Q: The target is a SiaC family regulatory phosphoprotein domain-containing protein from Persicobacter, possibly just one domain of it, and the binder is a nanobody.

Target sequence: MRFVGRSIPEDARAFFTKVTDWLKEYLENPAPTTRVIFQLEYMNTSSSKCFVDMLKMLEVVHQDATDVTLVWYYDEEDEDMEDTGEDFKNMFEFPVELRGVDDLLQRPFDL

Starting nanobody: DVQLVESGGGLVQPGGSLRLSCAASESSFSKYPMAWYRQGPGEQRELVAVIGRKGRTAYADSVKGRFTISRDNAKNMVYLLMSNLRPEDTAVYYCNRGGGEPWGQGTQVTVSS

Here is the predicted structure of the unmutated complex.
């Protein structure tokens, strides 16, 4: 599962309805491991809440149906996005890996 | 298709308690995480609590310590025990598998003095 781009659309409700629909189907037969990759330049408060809710759905299946890892890529010069990643790291029981890079949107990572 | 029927809502005073129930028709119910969502007037639907198939739980910050989600896989039931209720808990409560369509009718909880 991968979220790449400058930001989440301004109408976050429509976007996250699609994400939750996908997640419902995925959790019927998840892969043995689930990697969540974030490569976003910006995340507003409403999107952050939606991501937290999505990640709580994954947290309750972590080390049961699937082993969950979050990899949080951020611009190494962007302290706000680094701080957001640290908040996520402290919030969840599954591993959260923070990776500062200088080429955030030039390529997908962890292919 | 899973049919989900919520019940147990009502009018309750602040500080009171309610227990919501969710009946599922599908015999494979025990394979899936289940969740409670709520939607207040004019608000978007929000996650309240989620429970994994083996009983691991997670809660929204606004209800942590006051609400308890549980499940009985033998009866295909999910419950939400709500304690120390506040007016801001007033909403229609829905149970769901994963937060997507379809949604049931929900059960109304009104917290008012």
């Amino acid at each position: 599962m991968r979220f790449v781009g400058r930001s989440i659309p301004e109408d976050a409700r429509a976007f996250f309805t699609k994400v939750t629909d996908w997640l419902k189907e995925y959790l019927e037969n998840p892969a043995p491991t689930t990697r969540v990759i974030f490569q976003l330049e910006y995340m507003n408060t409403s999107s952050s809440k939606c991501f937290v809710d999505m990640l709580k759905m994954l947290e309750v299946v972590h080390q049961d149906a699937t082993d969950v890892t979050l990899v949080w890529y951020y611009d190494e010069e962007d302290e706000d996005m680094e701080d957001t990643g640290e908040d996520f790291k402290n919030m969840f029981e599954f591993p959260v890996e923070l990776r500062g890079v200088d080429d955030l949107l030039q390529r997908p990572f962890d292919l | 298709d899973v049919q989900l029927v919520e019940s147990g809502g009502g009018l309750v005073q602040p500080g009171g308690s309610l227990r919501l129930s969710c009946a599922a028709s599908e015999s494979s119910f025990s394979k899936y995480p289940m969740a409670w969502y709520r939607q207040g007037p004019g608000e978007q639907r929000e996650l309240v609590a989620v429970i994994g198939r083996k009983g691991r739980t997670a809660y929204a910050d606004s209800v942590k310590g006051r609400f308890t989600i549980s499940r009985d896989n033998a009866k295909n039931m999910v419950y939400l025990l709500m304690s120390n209720l506040r007016p801001e808990d007033t909403a229609v409560y829905y149970c769901n598998r994963g937060g997507g369509e379809p949604w049931g009718q929900g059960t109304q909880v009104t917290v008012s003095s």

How do they sit together?

A: Structures and binding effects here are all computed, not measured. Numbering runs sequentially along each chain, without an antibody scheme. The nanobody lies across a mostly helical face. Its CDR2 covers target Lys56, Met57 and Val60 and forms salt bridges with Asp64 and Glu93. CDR3 meets target Thr20, Lys24 and Glu28, the last also touched by CDR1, while the framework reaches target Arg13, Lys49 and Asp53.

Q: What do P33R and T57G do?

A: They are predicted to destabilize the complex greatly, leaving no reliable pose. Binder Pro33, in CDR1, grazes target Leu27, Val60 and Val61, a greasy patch that may not suit charged arginine. Binder Thr57 only brushes Val60, but glycine could loosen CDR2. The starting design remains the running best.

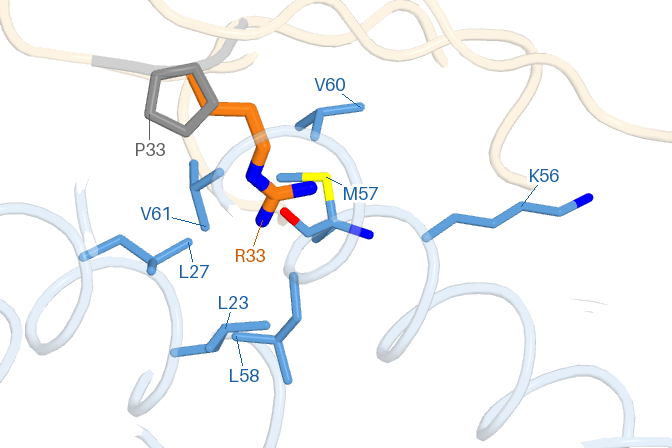
P33R overlaid on the earlier pose near target Leu27, Val60 and Val61, with the old side chain gray, the new orange and target residues blue. Here and below, any dashes link polar atoms that lie close in one sampled model; a bond that most other predictions lack is treated as absent in the text.

Q: What about Y32T with G52Y?

A: Predicted affinity is much lower, and the placement becomes uncertain. Threonine shortens binder Tyr32, which rests on target Glu28. Binder Gly52 lies beside target Val60, where a ring may not fit.

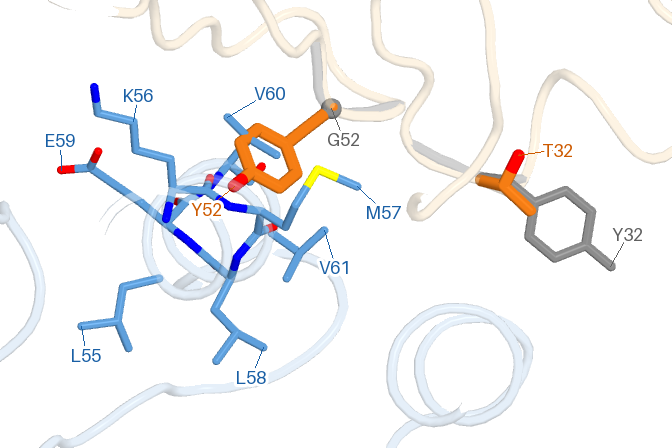
G52Y and Y32T overlaid on the earlier pose near target Met57 and Val60.

Q: And Y32K with G98S?

A: This mutant is expected to be a far weaker binder, with no dependable pose. Lysine could in principle pair with target Glu28, but it replaces the ring packed there. Serine adds polarity where binder Gly98 skims target Thr20, Lys24 and Met57. Either could be responsible.

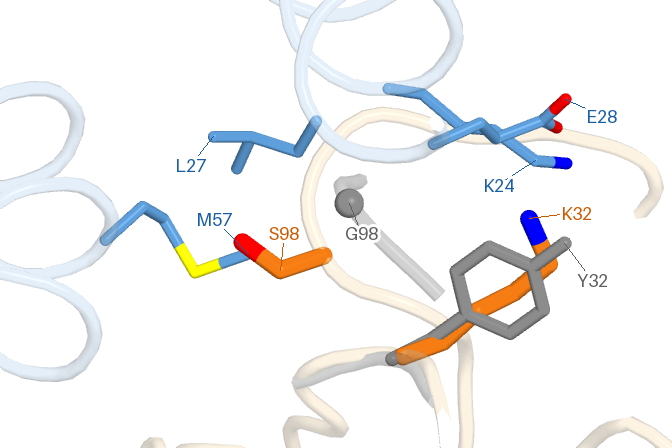
G98S and Y32K overlaid on the earlier pose near target Lys24, Glu28 and Met57.

Q: How do K54A, R56K and A58S fare?

A: These CDR2 substitutions are predicted to stabilize the complex, and the mutant becomes the running best. Binder Ala54 gives up the salt bridge to target Asp64. Binder Lys56 keeps arginine's salt bridge to Glu93, packing on Val60 and hydrogen bond to the Glu59 backbone. Binder Ser58 still rests on target Lys56, and its hydroxyl adds a hydrogen bond to Glu59. That bond may help, though the three share the credit.

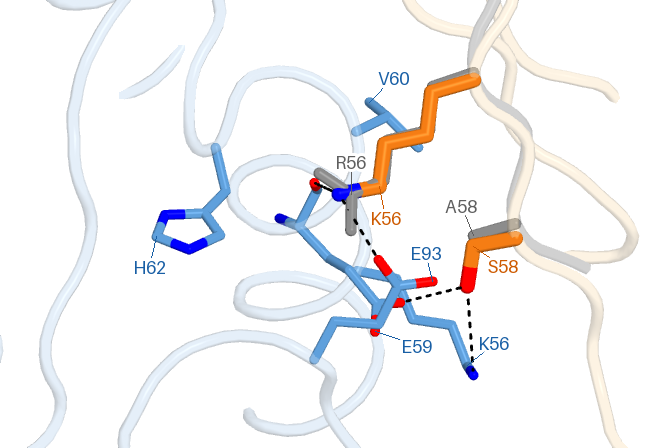
R56K and A58S with target Lys56, Glu59, Val60 and Glu93.

Q: What happens with I51L and G100L?

A: Predicted affinity falls sharply, and no trustworthy pose emerges. Binder Ile51 hardly meets target Val60. Binder Gly100 borders target Thr20, Asp21 and Lys24, polar surroundings that may reject a bulky hydrophobic group.

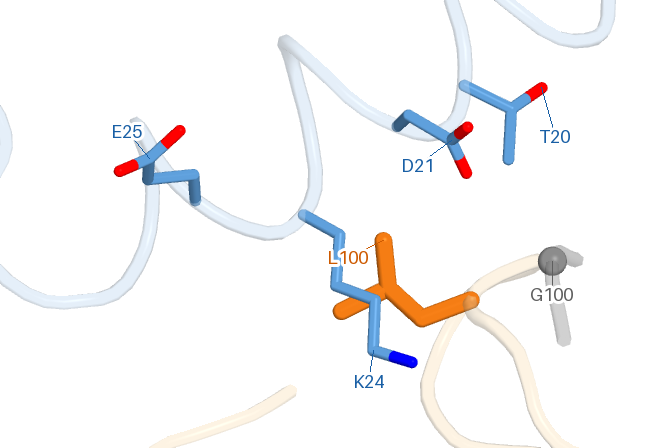
G100L overlaid on the earlier pose near target Thr20, Asp21 and Lys24.

Q: And P33L with T57A?

A: This mutant is expected to be a stronger binder and takes over as the running best. Binder Pro33 lay against target Val60 and Val61, whereas leucine reaches Met57, plausibly a good hydrophobic match. Binder Ala57, like threonine, only brushes Val60. Meanwhile binder Val50 loses its packing on Met57, and binder Lys56 its bond to the Glu59 backbone.

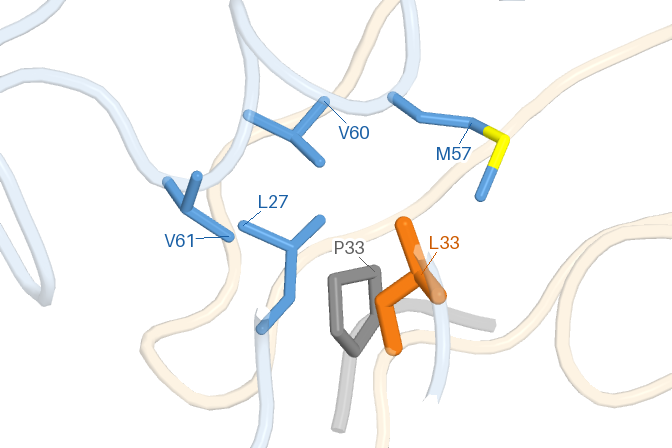
P33L with target Leu27, Met57, Val60 and Val61.

Q: What do V50A and G52S bring?

A: They are predicted to destabilize the complex severely. Binder Val50 packs against target Lys56 and Val60, but the smaller alanine keeps only Val60. Binder Ser52 gains packing on Val60 and a hydrogen bond to Asp64. Framework contacts shift too, with Gln44 no longer packing on target Arg13, so the nanobody may be seated less well.

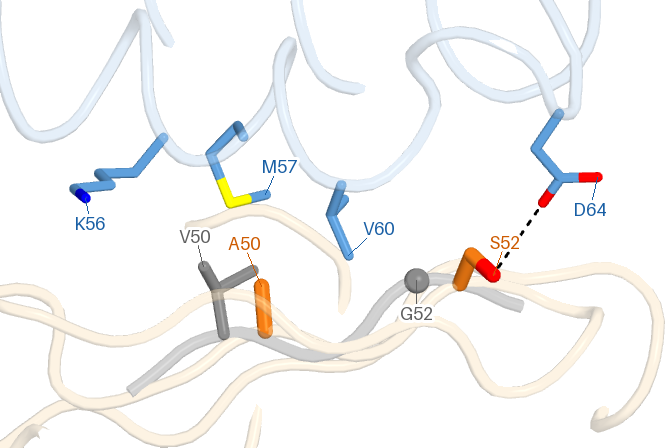
V50A and G52S with target Lys56, Val60 and Asp64.

Q: How about V50L with S58V?

A: Predicted affinity is lower. Binder Leu50 adds target Met57 to its contacts, and Val58 spreads over target Lys56, Glu59 and Val60. Valine cannot make serine's hydrogen bond to Glu59, however, which may outweigh the extra packing.

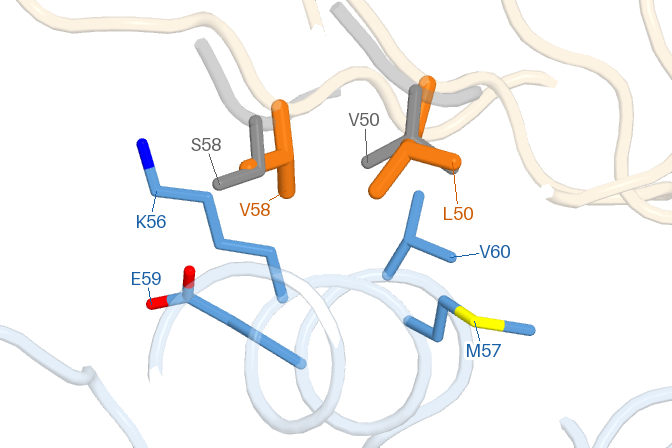
V50L and S58V with target Lys56, Met57, Glu59 and Val60.

Q: And I51L with Y59D?

A: A weaker binder is expected. Binder position 51 stays marginal to target Val60. Binder Tyr59 hardly touches target Lys56, while aspartate hydrogen-bonds to it through its own backbone. The contacts do not explain the decline.

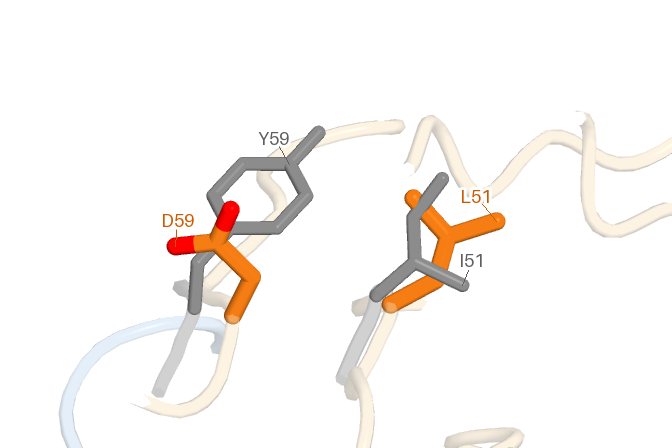
Y59D and I51L, with no target residue close enough to be drawn.

Q: What follows from K56M and G100Y?

A: Predicted affinity drops steeply, with no credible pose. Methionine can make neither binder Lys56's salt bridge to target Glu93 nor its hydrogen bond to the His62 backbone. Tyrosine at 100 may also crowd target Asp21 and Lys24.

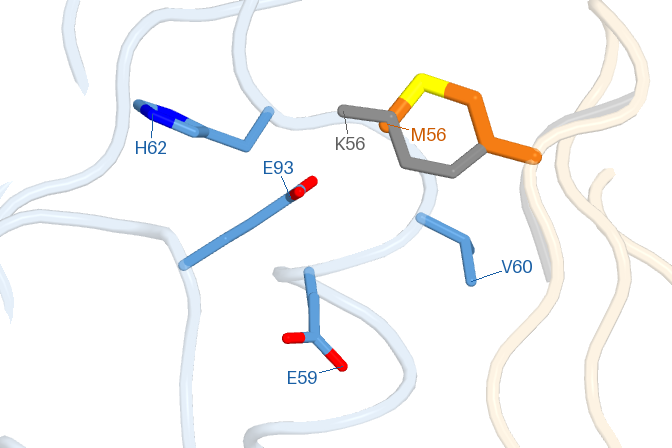
K56M overlaid on the earlier pose near target Val60, His62 and Glu93.

Q: What about G98P with G100S?

A: This CDR3 pair is predicted to stabilize the complex, giving a new running best. Binder Pro98 packs on target Met57, which glycine only skimmed, and Ser100 just grazes Lys24. Binder Arg97 gains packing and a hydrogen bond to the backbone of target Lys24, and Leu33 settles onto Val61. Replacing flexible glycines may hold the loop in a suitable shape.

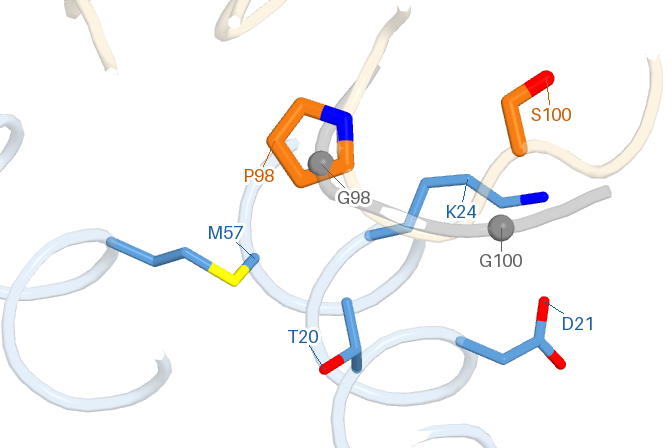
G98P and G100S with target Thr20, Asp21, Lys24 and Met57.

Q: And R53Y with A54G?

A: Predicted affinity is essentially unchanged, so the running best stands. Binder Arg53 makes only glancing contacts, whereas tyrosine packs on target Val61 and Ala65 and hydrogen-bonds to the Leu27 backbone. Position 54 stays marginal to target Asp64. The gains may be offset by binder Arg45 losing its backbone bond to target Arg13.

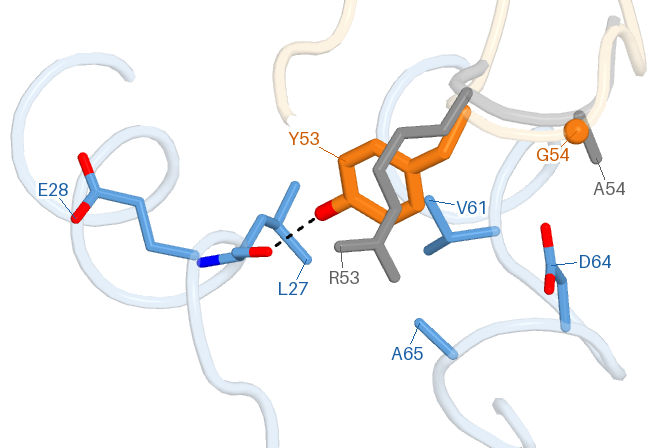
R53Y and A54G with target Leu27, Val61, Asp64 and Ala65.

Q: How do A54K and P98G fare?

A: Restoring these starting residues is expected to give a much weaker binder. Binder Lys54 and Arg53 both form salt bridges with target Asp64, but Gly98 lets go of Met57. Binder Leu33 also loses Val60 and Val61, and Arg97 its bond to the Lys24 backbone. Central packing seems to matter more than those edge charges.

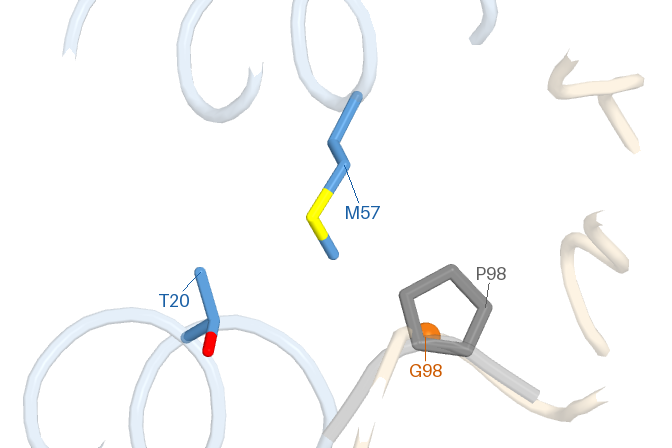
P98G with target Thr20 and Met57.

Q: What do G52L, K56R and G99P do?

A: They are predicted to destabilize the complex heavily, leaving the pose unresolved. Leucine may crowd target Val60, and arginine alters the reach toward Glu93. Proline restricts the CDR3 backbone beside target Thr20, Asp21 and Lys24. Their effects cannot be separated.

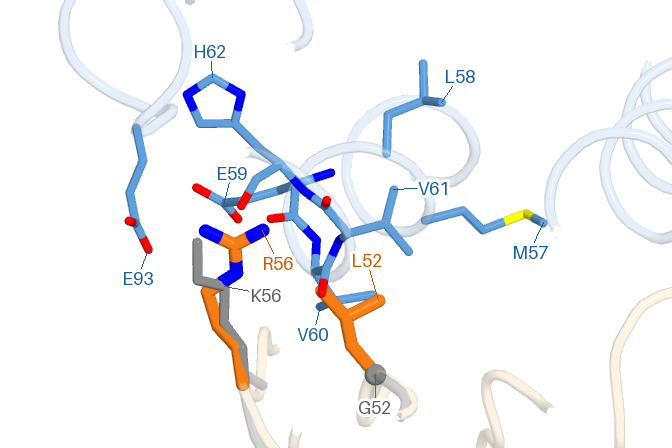
K56R and G52L overlaid on the earlier pose near target Val60, His62 and Glu93.

Q: And A54N with K56Q?

A: Predicted affinity holds about level, and the running best stays. Binder Gln56 keeps target Val60 but loses lysine's links to Glu93 and His62. Binder Asn54 now packs on target Asp64, and Arg53 forms a salt bridge there, perhaps compensating. The Glu93 salt bridge thus appears replaceable.

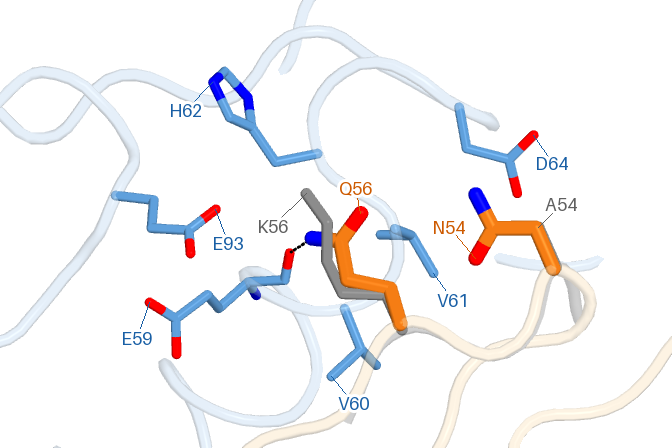
K56Q and A54N with target Val60, His62, Asp64 and Glu93.

Q: What about K56R, A57T and S100G?

A: Predicted affinity is far lower with these reversions. Binder Arg56 keeps target Val60 and the His62 bond but lacks the Glu93 salt bridge. Positions 57 and 100 still hardly touch the target, yet binder Arg97 loses its packing and hydrogen bond at Lys24. Ser100 may therefore support CDR3 indirectly.

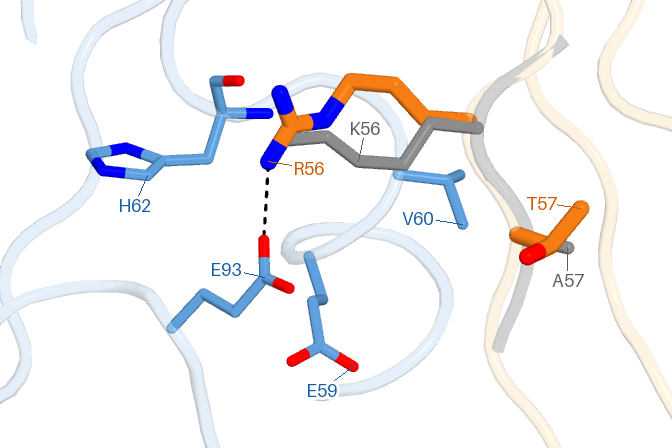
K56R and A57T with target Val60, His62 and Glu93.

Q: And K56R with S58Y?

A: A much weaker binder is expected, without a convincing pose. Tyrosine may be too large where binder Ser58 nestles against target Lys56 and bonds to Glu59. Arginine at binder position 56 may contribute, although the starting design accommodates it.

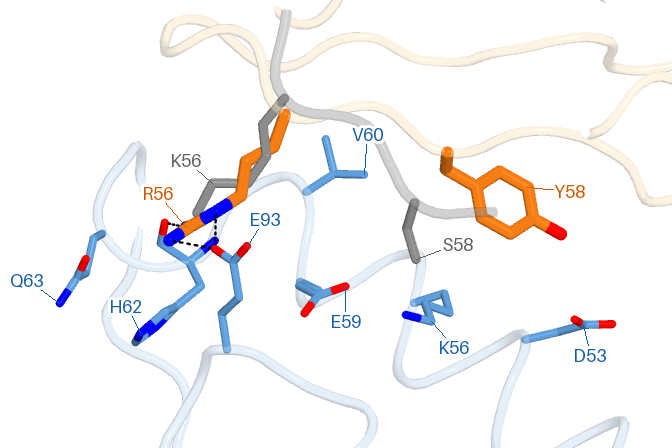
K56R and S58Y with target Lys56, Glu59, Val60 and Glu93.

Q: What happens with S58H and R97V?

A: The pair is predicted to destabilize the complex greatly, and no clear placement remains. Histidine puts a ring in serine's place beside target Glu59. Valine, short and uncharged, cannot reproduce binder Arg97's salt bridge to target Glu28 and is unlikely to reach the Lys24 backbone.

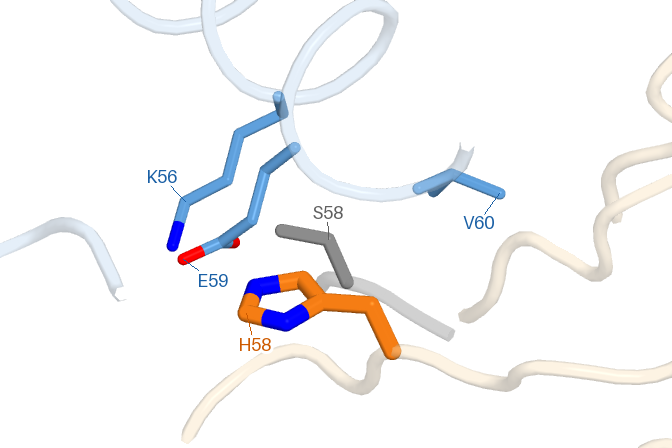
S58H with target Lys56, Glu59 and Val60.

Q: How about L33W with G52Y?

A: Predicted affinity is much lower, with the pose in doubt. Binder Leu33 fits against target Met57, Val60 and Val61. Tryptophan there and tyrosine at 52 may together overfill the space around Val60.

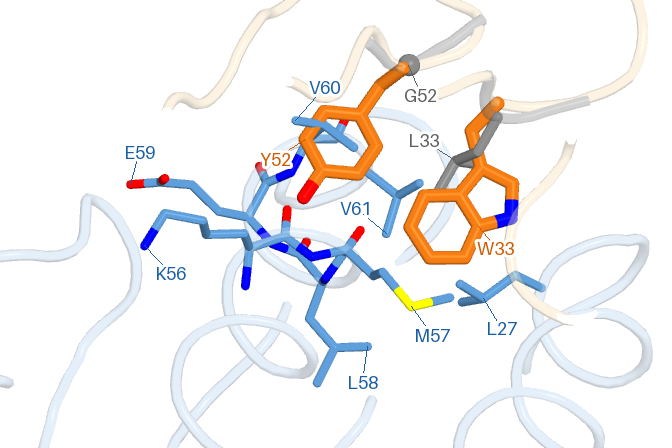
L33W and G52Y overlaid on the earlier pose near target Met57, Val60 and Val61.

Q: Which design comes out best overall?

A: The one carrying P33L, K54A, R56K, T57A, A58S, G98P and G100S. Its predicted affinity is far higher than the starting design's, and its interface is modelled with confidence.

Final sequence: DVQLVESGGGLVQPGGSLRLSCAASESSFSKYLMAWYRQGPGEQRELVAVIGRAGKASYADSVKGRFTISRDNAKNMVYLLMSNLRPEDTAVYYCNRPGSEPWGQGTQVTVSS

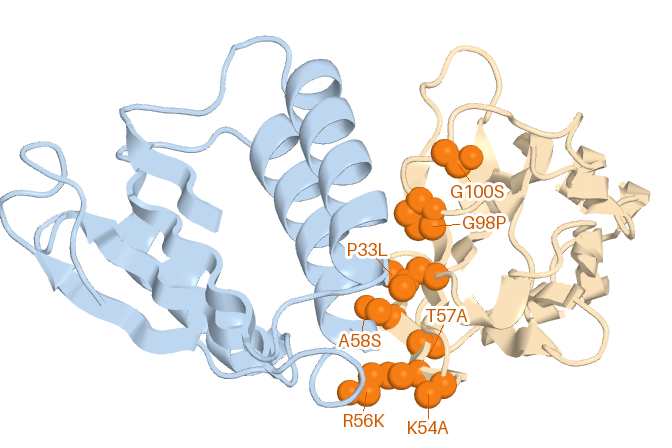
The whole final complex, with the target pale blue, the binder pale orange and side chains that differ from the start as orange spheres.

Q: What does this target want from a binder?

A: The predictions favor moderately sized hydrophobic side chains over target Met57, Val60 and Val61, supplied by binder Leu33, Val50 and Pro98. Around them, they favor a small hydroxyl at binder position 58 for target Glu59, and arginine at 97 for Lys24 and Glu28. Lysine at binder position 56 suits target Glu93, though glutamine is tolerated alongside Asn54. In the framework, Gln44 and Arg45 hold target Arg13, Glu46 pairs with Lys49, and Leu47 rests on Asp53.

The predictions argue against replacing binder Gly52 or Tyr32, putting arginine or tryptophan at 33, placing rings at 58, or adding bulk at 100. Extra salt bridges to target Asp64 show no clear benefit. Because every mutant combines substitutions, each of these preferences is an inference.